# Substitutions in a minibinder designed against a Larkinella DUF4174 protein

The target was a DUF4174 domain-containing protein from Larkinella, possibly a single domain of it.

Target sequence: MLVGMIWLENAGFQSPSLKNTLAAKRDHRRVLVIYSRESSQQELDAQQKAFQAEKTGLAERDLDVIVLTDAKLPETDRRFLMQNPFNLSPATGFKGWLIGKDGGVKHAFTKPVDSGELFRIIDSMPMRQAEMSKGKKS

Starting binder sequence: SEVQEFLEEIADEIFDYVDKNKNPENVKQKLKEQRKEVEKRIKKFSEKERKEILKVFQEIIEFAEYLLEEANQ

All structures and effects on binding described here were computed predictions, not laboratory measurements.

## 1. V56L and E59F

The variant carrying V56L and E59F, both in binder helix 3, was inferior by the score to the starting design. V56 had rested against target R37, while E59 had grazed target R37, R78 and P90. The variant could not be placed reliably on the target. Added bulk near the arginines may have been responsible, but neither substitution was isolated.

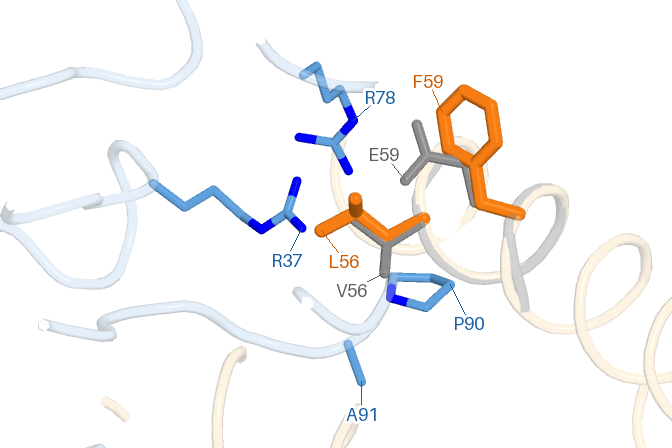
E59F and V56L, overlaid on the earlier pose near target R37, R78, P90 and A91, with old side chains gray, new ones orange and target residues blue. The close-ups each come from a single predicted structure, whose polar contacts are dashed; some don't hold up in repeat predictions, and the text doesn't count them.

## 2. Q4E and I60L

Combining Q4E in helix 1 with I60L in helix 3 gave an inferior score. Binder Q4 had hydrogen-bonded to the backbone of target A91, and I60 had brushed target P90 and A91. Glutamate lacks glutamine's hydrogen-bond donor, which might have mattered, but the binding mode was too uncertain to show this. The starting sequence remained the working design.

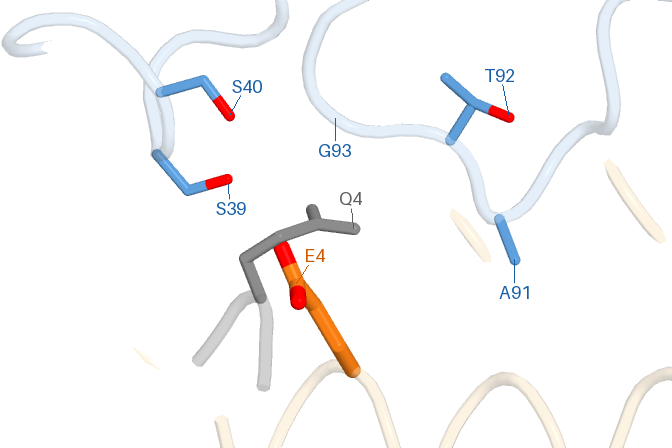
Q4E near target S39, S40 and A91.

## 3. Q4R and L68A

Q4R with L68A was inferior by the score. Arginine replaced the glutamine bonded to the target A91 backbone with a longer, charged side chain. Binder L68, in helix 3, had no consistent target contact, although shortening it could have affected the binder's own fold. No dependable complex emerged, and both substitutions were dropped.

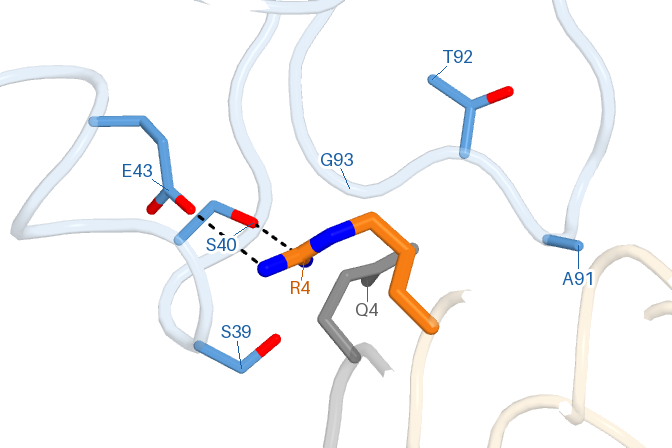
Q4R near target S39, S40, E43 and A91.

## 4. E59S

E59S alone was superior by the score and became the working design. The helix 3 glutamate had made only marginal contact with target R37, R78 and P90, and serine kept just a light touch on P90. Removing a charged side chain that had formed no salt bridge may have cost little, but these contacts did not explain the gain.

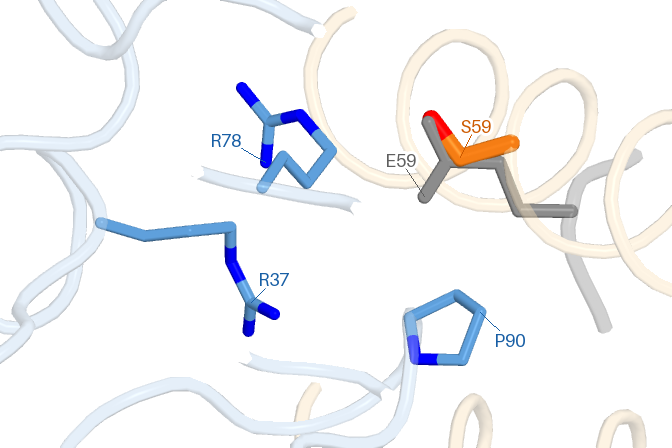
E59S near target R37, R78 and P90.

## 5. L7F and E52Q

With L7F and E52Q, the variant was far inferior by the score. In the working design, L7 in helix 1 skimmed target R37 and A91, while E52 in helix 3 formed a salt bridge with target R37 and a hydrogen bond to S39. The variant had no well-defined placement. Crowding by phenylalanine and loss of the negative charge were both plausible causes.

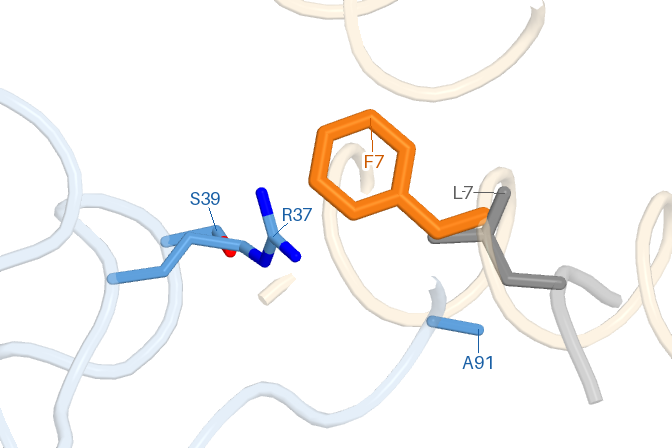
L7F near target R37, S39 and A91.

## 6. Q4L and E52D

The pairing of Q4L and E52D proved far inferior by the score. Binder Q4 had hydrogen-bonded to target R37 and the A91 backbone, which a leucine side chain cannot do. Aspartate kept the charge of binder E52 but shortened its reach toward target R37 and S39. The predicted complex was unreliable, so the contribution of each change stayed unknown.

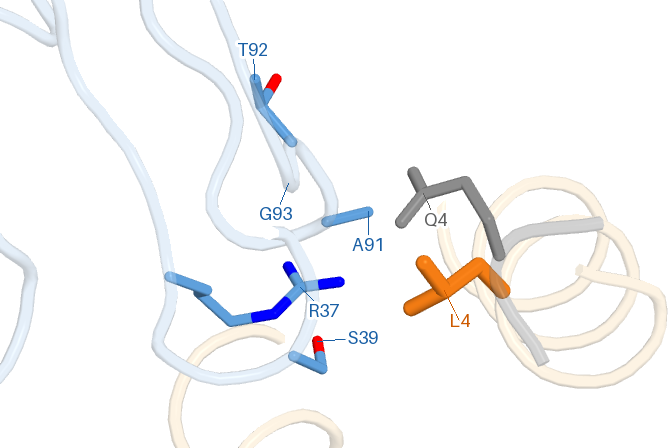
Q4L, overlaid on the earlier pose near target R37, S39 and A91.

## 7. Q4H and S59F

Q4H together with S59F was far inferior to the working design by the score. Histidine can form hydrogen bonds, but its ring may not have reproduced those of binder Q4 with target R37 and A91. Phenylalanine added considerable bulk where binder S59 had only grazed target P90. With no credible docked arrangement, neither explanation could be checked.

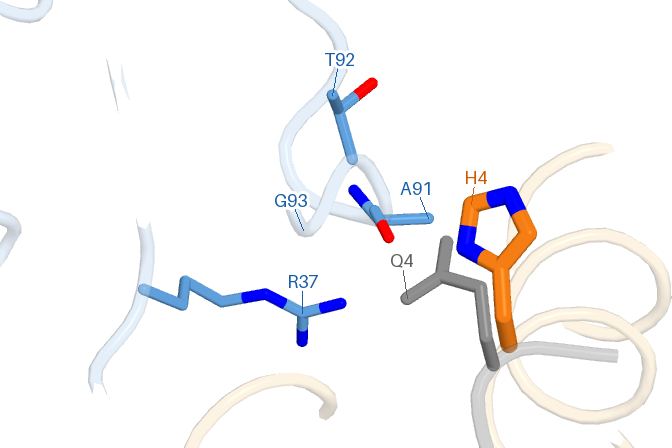
Q4H near target R37, A91, T92 and G93.

## 8. F15H and E52L

A far inferior score followed the substitutions F15H and E52L. F15, in binder helix 1, had lain against target P90, a typical pairing of an aromatic ring with proline, and histidine made that side chain more polar. Leucine could retain neither the salt bridge from binder E52 to target R37 nor its hydrogen bond to S39. The variant's position on the target was unresolved.

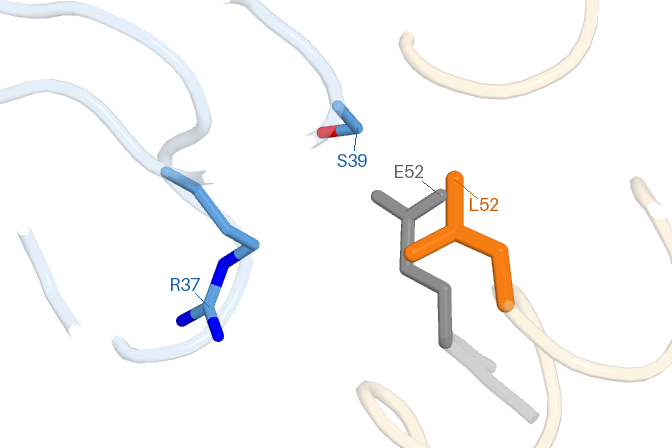
E52L near target R37 and S39.

## 9. Q4A and L7F

Q4A and L7F, one turn apart in helix 1, made the design far inferior by the score. Alanine removed the amide that had bonded to target R37 and the A91 backbone, and phenylalanine enlarged a side chain lying close to the same two residues. No trustworthy complex was predicted. Both variants containing L7F had fared poorly, but each carried a second substitution.

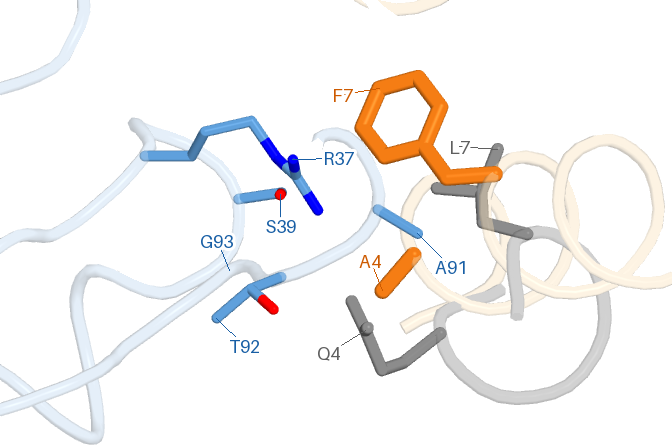
Q4A and L7F near target R37, S39 and A91.

## 10. F6L and Y66E

The F6L and Y66E variant was about level with the working design by the score and was not adopted. Binder position 6, in helix 1, made no persistent target contact with either side chain. Y66, in helix 3, had brushed target R79 and Q83, whereas glutamate engaged nothing consistently despite the nearby arginine. Both positions appeared peripheral.

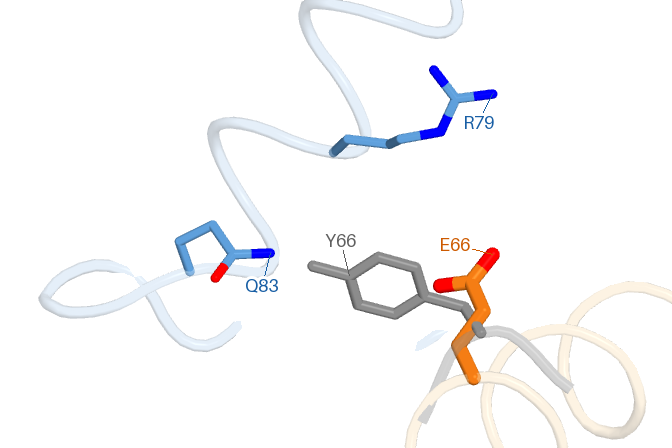
Y66E near target R79 and Q83.

## 11. S1N

S1N left the score essentially unchanged. In the working design, the serine in the binder's N-terminal loop had no stable target contact, and asparagine added a hydrogen bond to the backbone of target S39. A bond from an exposed and probably mobile chain end may have been worth little. S1 was retained.

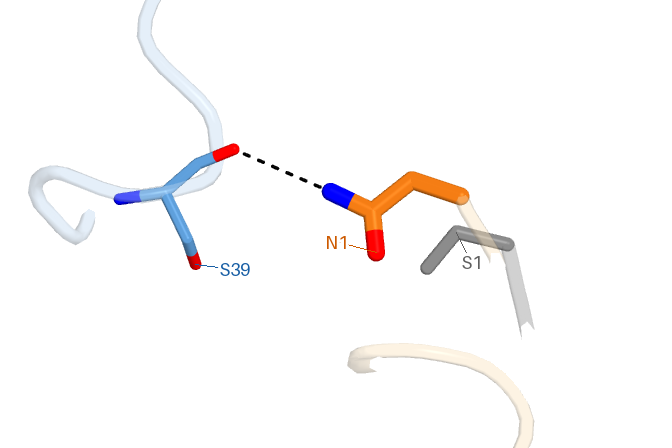
S1N near target S39.

## 12. Q4S and F63L

Substituting Q4S and F63L produced a variant that was inferior by the score. Serine was probably too short to copy the bonds from binder Q4 to target R37 and A91. F63, in helix 3, had covered target M82 and P90, and leucine offered these nonpolar residues less surface. Because the predicted placement was doubtful, both explanations remained conjectures.

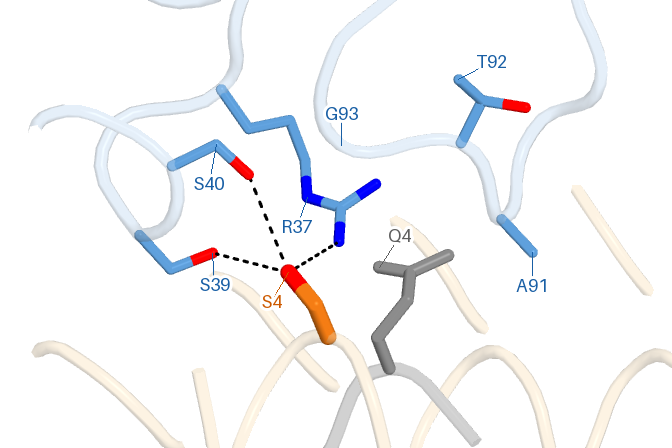
Q4S near target R37, S39, S40 and A91.

## 13. E8K

On its own, E8K was inferior by the score and was discarded. The helix 1 glutamate had lightly touched target A91, while lysine made no lasting contact. One turn away, binder Q4 lost its hydrogen bonds to target R37 and the A91 backbone and gained one to S40. The charge reversal may have acted indirectly, by altering how helix 1 met the target.

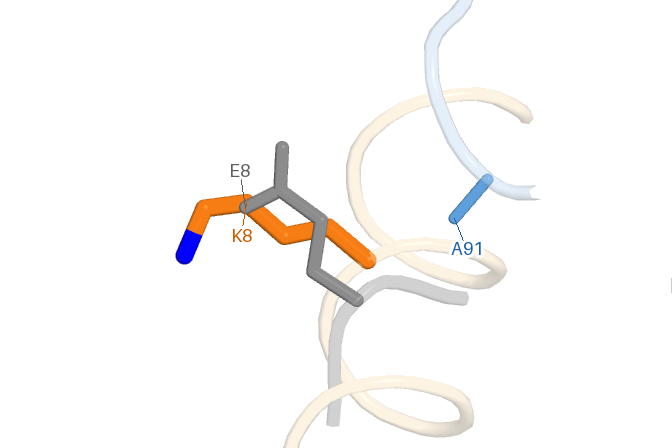
E8K near target A91.

## 14. A11E and E52D

A11E combined with E52D was superior by the score, and both entered the working design. In helix 1, A11 had only skimmed target A91. The longer glutamate lay against that residue and hydrogen-bonded to its backbone and to target S89. Binder I60 also settled against target P90.

D52 lost the salt bridge to target R37 and the hydrogen bond to S39, keeping only a faint contact with S39. The new bonds at position 11 probably outweighed these losses, although A11E was not tested alone.

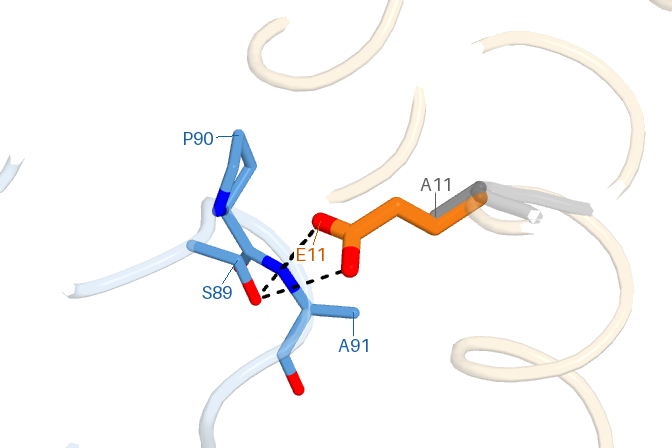
A11E near target S89, P90 and A91.

## 15. E11D and D52K

By the score, E11D with D52K was far inferior. Shortening binder E11 by one methylene may have put target S89 and the A91 backbone out of reach. At binder position 52, where aspartate had grazed target S39, lysine introduced a positive charge in the vicinity of target R37. No convincing binding mode remained to distinguish these effects.

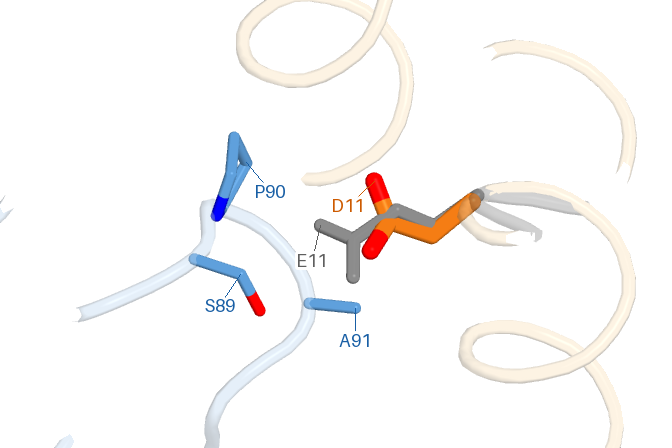
E11D, overlaid on the earlier pose near target S89, P90 and A91.

## 16. L7N and D52E

The variant with L7N and D52E was superior by the score and replaced the working design. Binder N7 sat against target A91, which leucine had only brushed. The restored E52 lay along target R37 and S39 and hydrogen-bonded to both the side chain and backbone of S39, despite approaching the like-charged target E38.

The binder also shifted. Its V3 met target S39, and its K55 drew near the positive target R78. Binder Q4 exchanged its bonds to target R37 and A91 for one to S40, as it had with E8K, so that exchange was not necessarily harmful. Glutamate's longer reach plausibly helped, but the gain belonged to the pair.

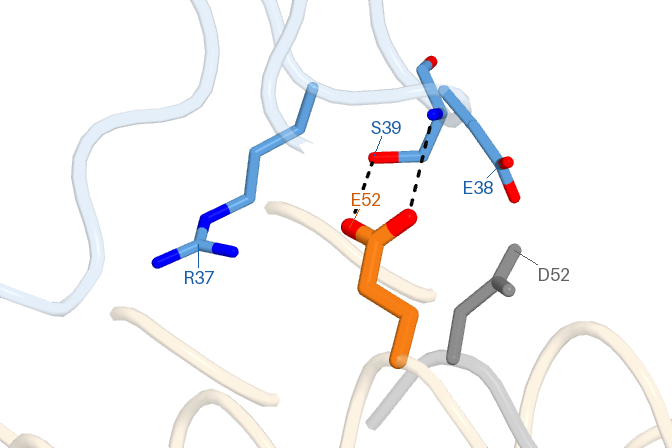
D52E near target R37, E38 and S39.

## 17. K48N and E52Y

K48N and E52Y, both in helix 3, yielded a far inferior score. Binder K48 had been in slight contact with target E38, and asparagine removed the complementary charge. Tyrosine put a large ring where binder E52 had fitted against target R37 and bonded to S39. The variant could not be positioned with confidence, possibly because that close polar fit was disrupted.

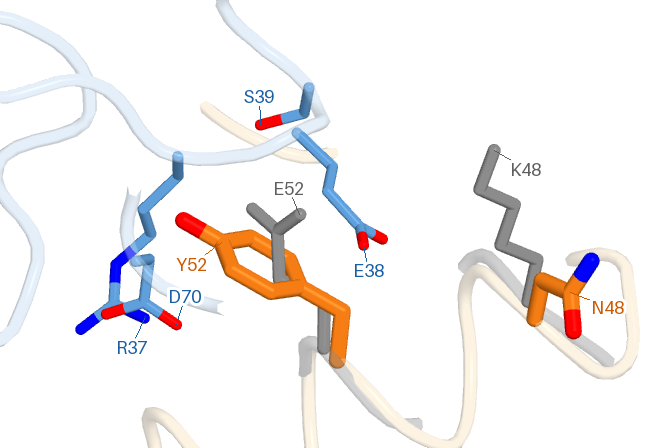
E52Y and K48N, overlaid on the earlier pose near target R37, E38, S39 and D70.

## 18. K48R and S59E

Together, K48R and S59E were superior by the score and were carried forward. Binder R48 formed a salt bridge with target E38, which lysine had merely grazed. S59 had lightly touched target M82 and P90, whereas E59 formed salt bridges with target R37 and R78 and rested against R78 and P90, although it lay near the acidic D70. Binder V56 gained contact with target P90 as F63 lost it, and binder K55 approached the like-charged target R37.

Removing this same glutamate had helped in variant 4, when it formed no salt bridges. The intervening shift may have brought it into register with the arginines, but its effect was not separated from that of K48R.

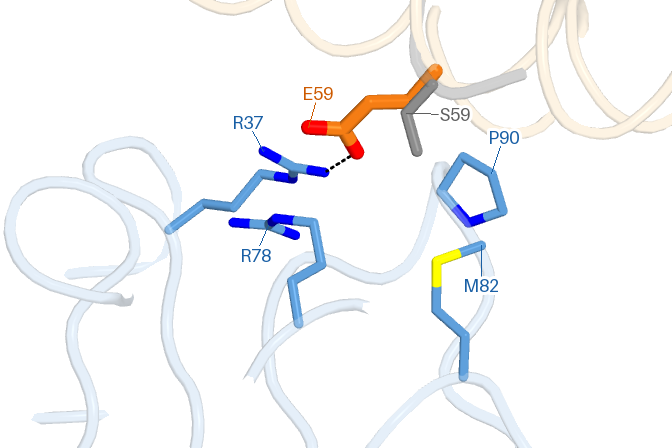
S59E near target R37, R78, M82 and P90.

## Final design and requirements of the target

Variant 18 was the best design overall, far superior to the start by the score and with a confidently predicted interface. Because positions 52 and 59 had returned to glutamate, its net substitutions were L7N, A11E and K48R.

Final binder sequence: SEVQEFNEEIEDEIFDYVDKNKNPENVKQKLKEQRKEVEKRIKKFSERERKEILKVFQEIIEFAEYLLEEANQ

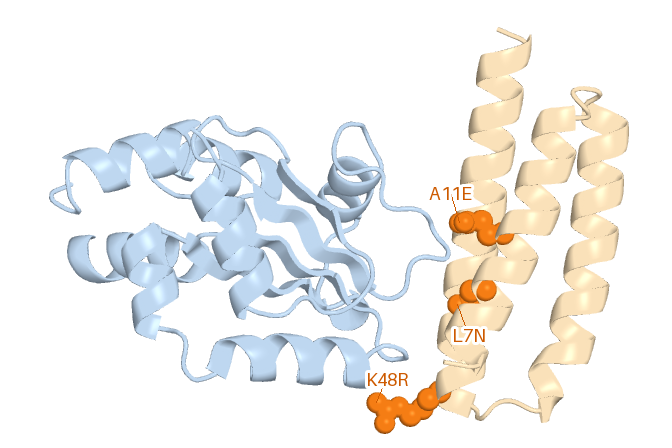
The final complex, with the target pale blue, the binder pale orange and side chains differing from the start as orange spheres.

In binder helix 1, the predictions favored a side chain at position 11 able to reach and hydrogen-bond to target S89 and the A91 backbone, as glutamate did. N7 lay against target A91, V3 against S39, and Q4 bonded to S40. Every variant that replaced Q4 was inferior, though each included another substitution.

In helix 3, they favored complementary charges: binder R48 opposite target E38, K55 opposite D70, and a suitably placed E59 between R37 and R78. Position 52 suited an acid, with glutamate making fuller contact with target S39 than aspartate. Nonpolar side chains completed the interface, with binder F15, V56 and I60 around target P90 and F63 against M82.

The predictions disfavored lysine at binder position 8 and, on evidence from paired substitutions only, phenylalanine at 7 or 59, aspartate at 11, and neutral or positive residues at 52. The changes tried at positions 1, 6 and 66 made little difference to predicted binding.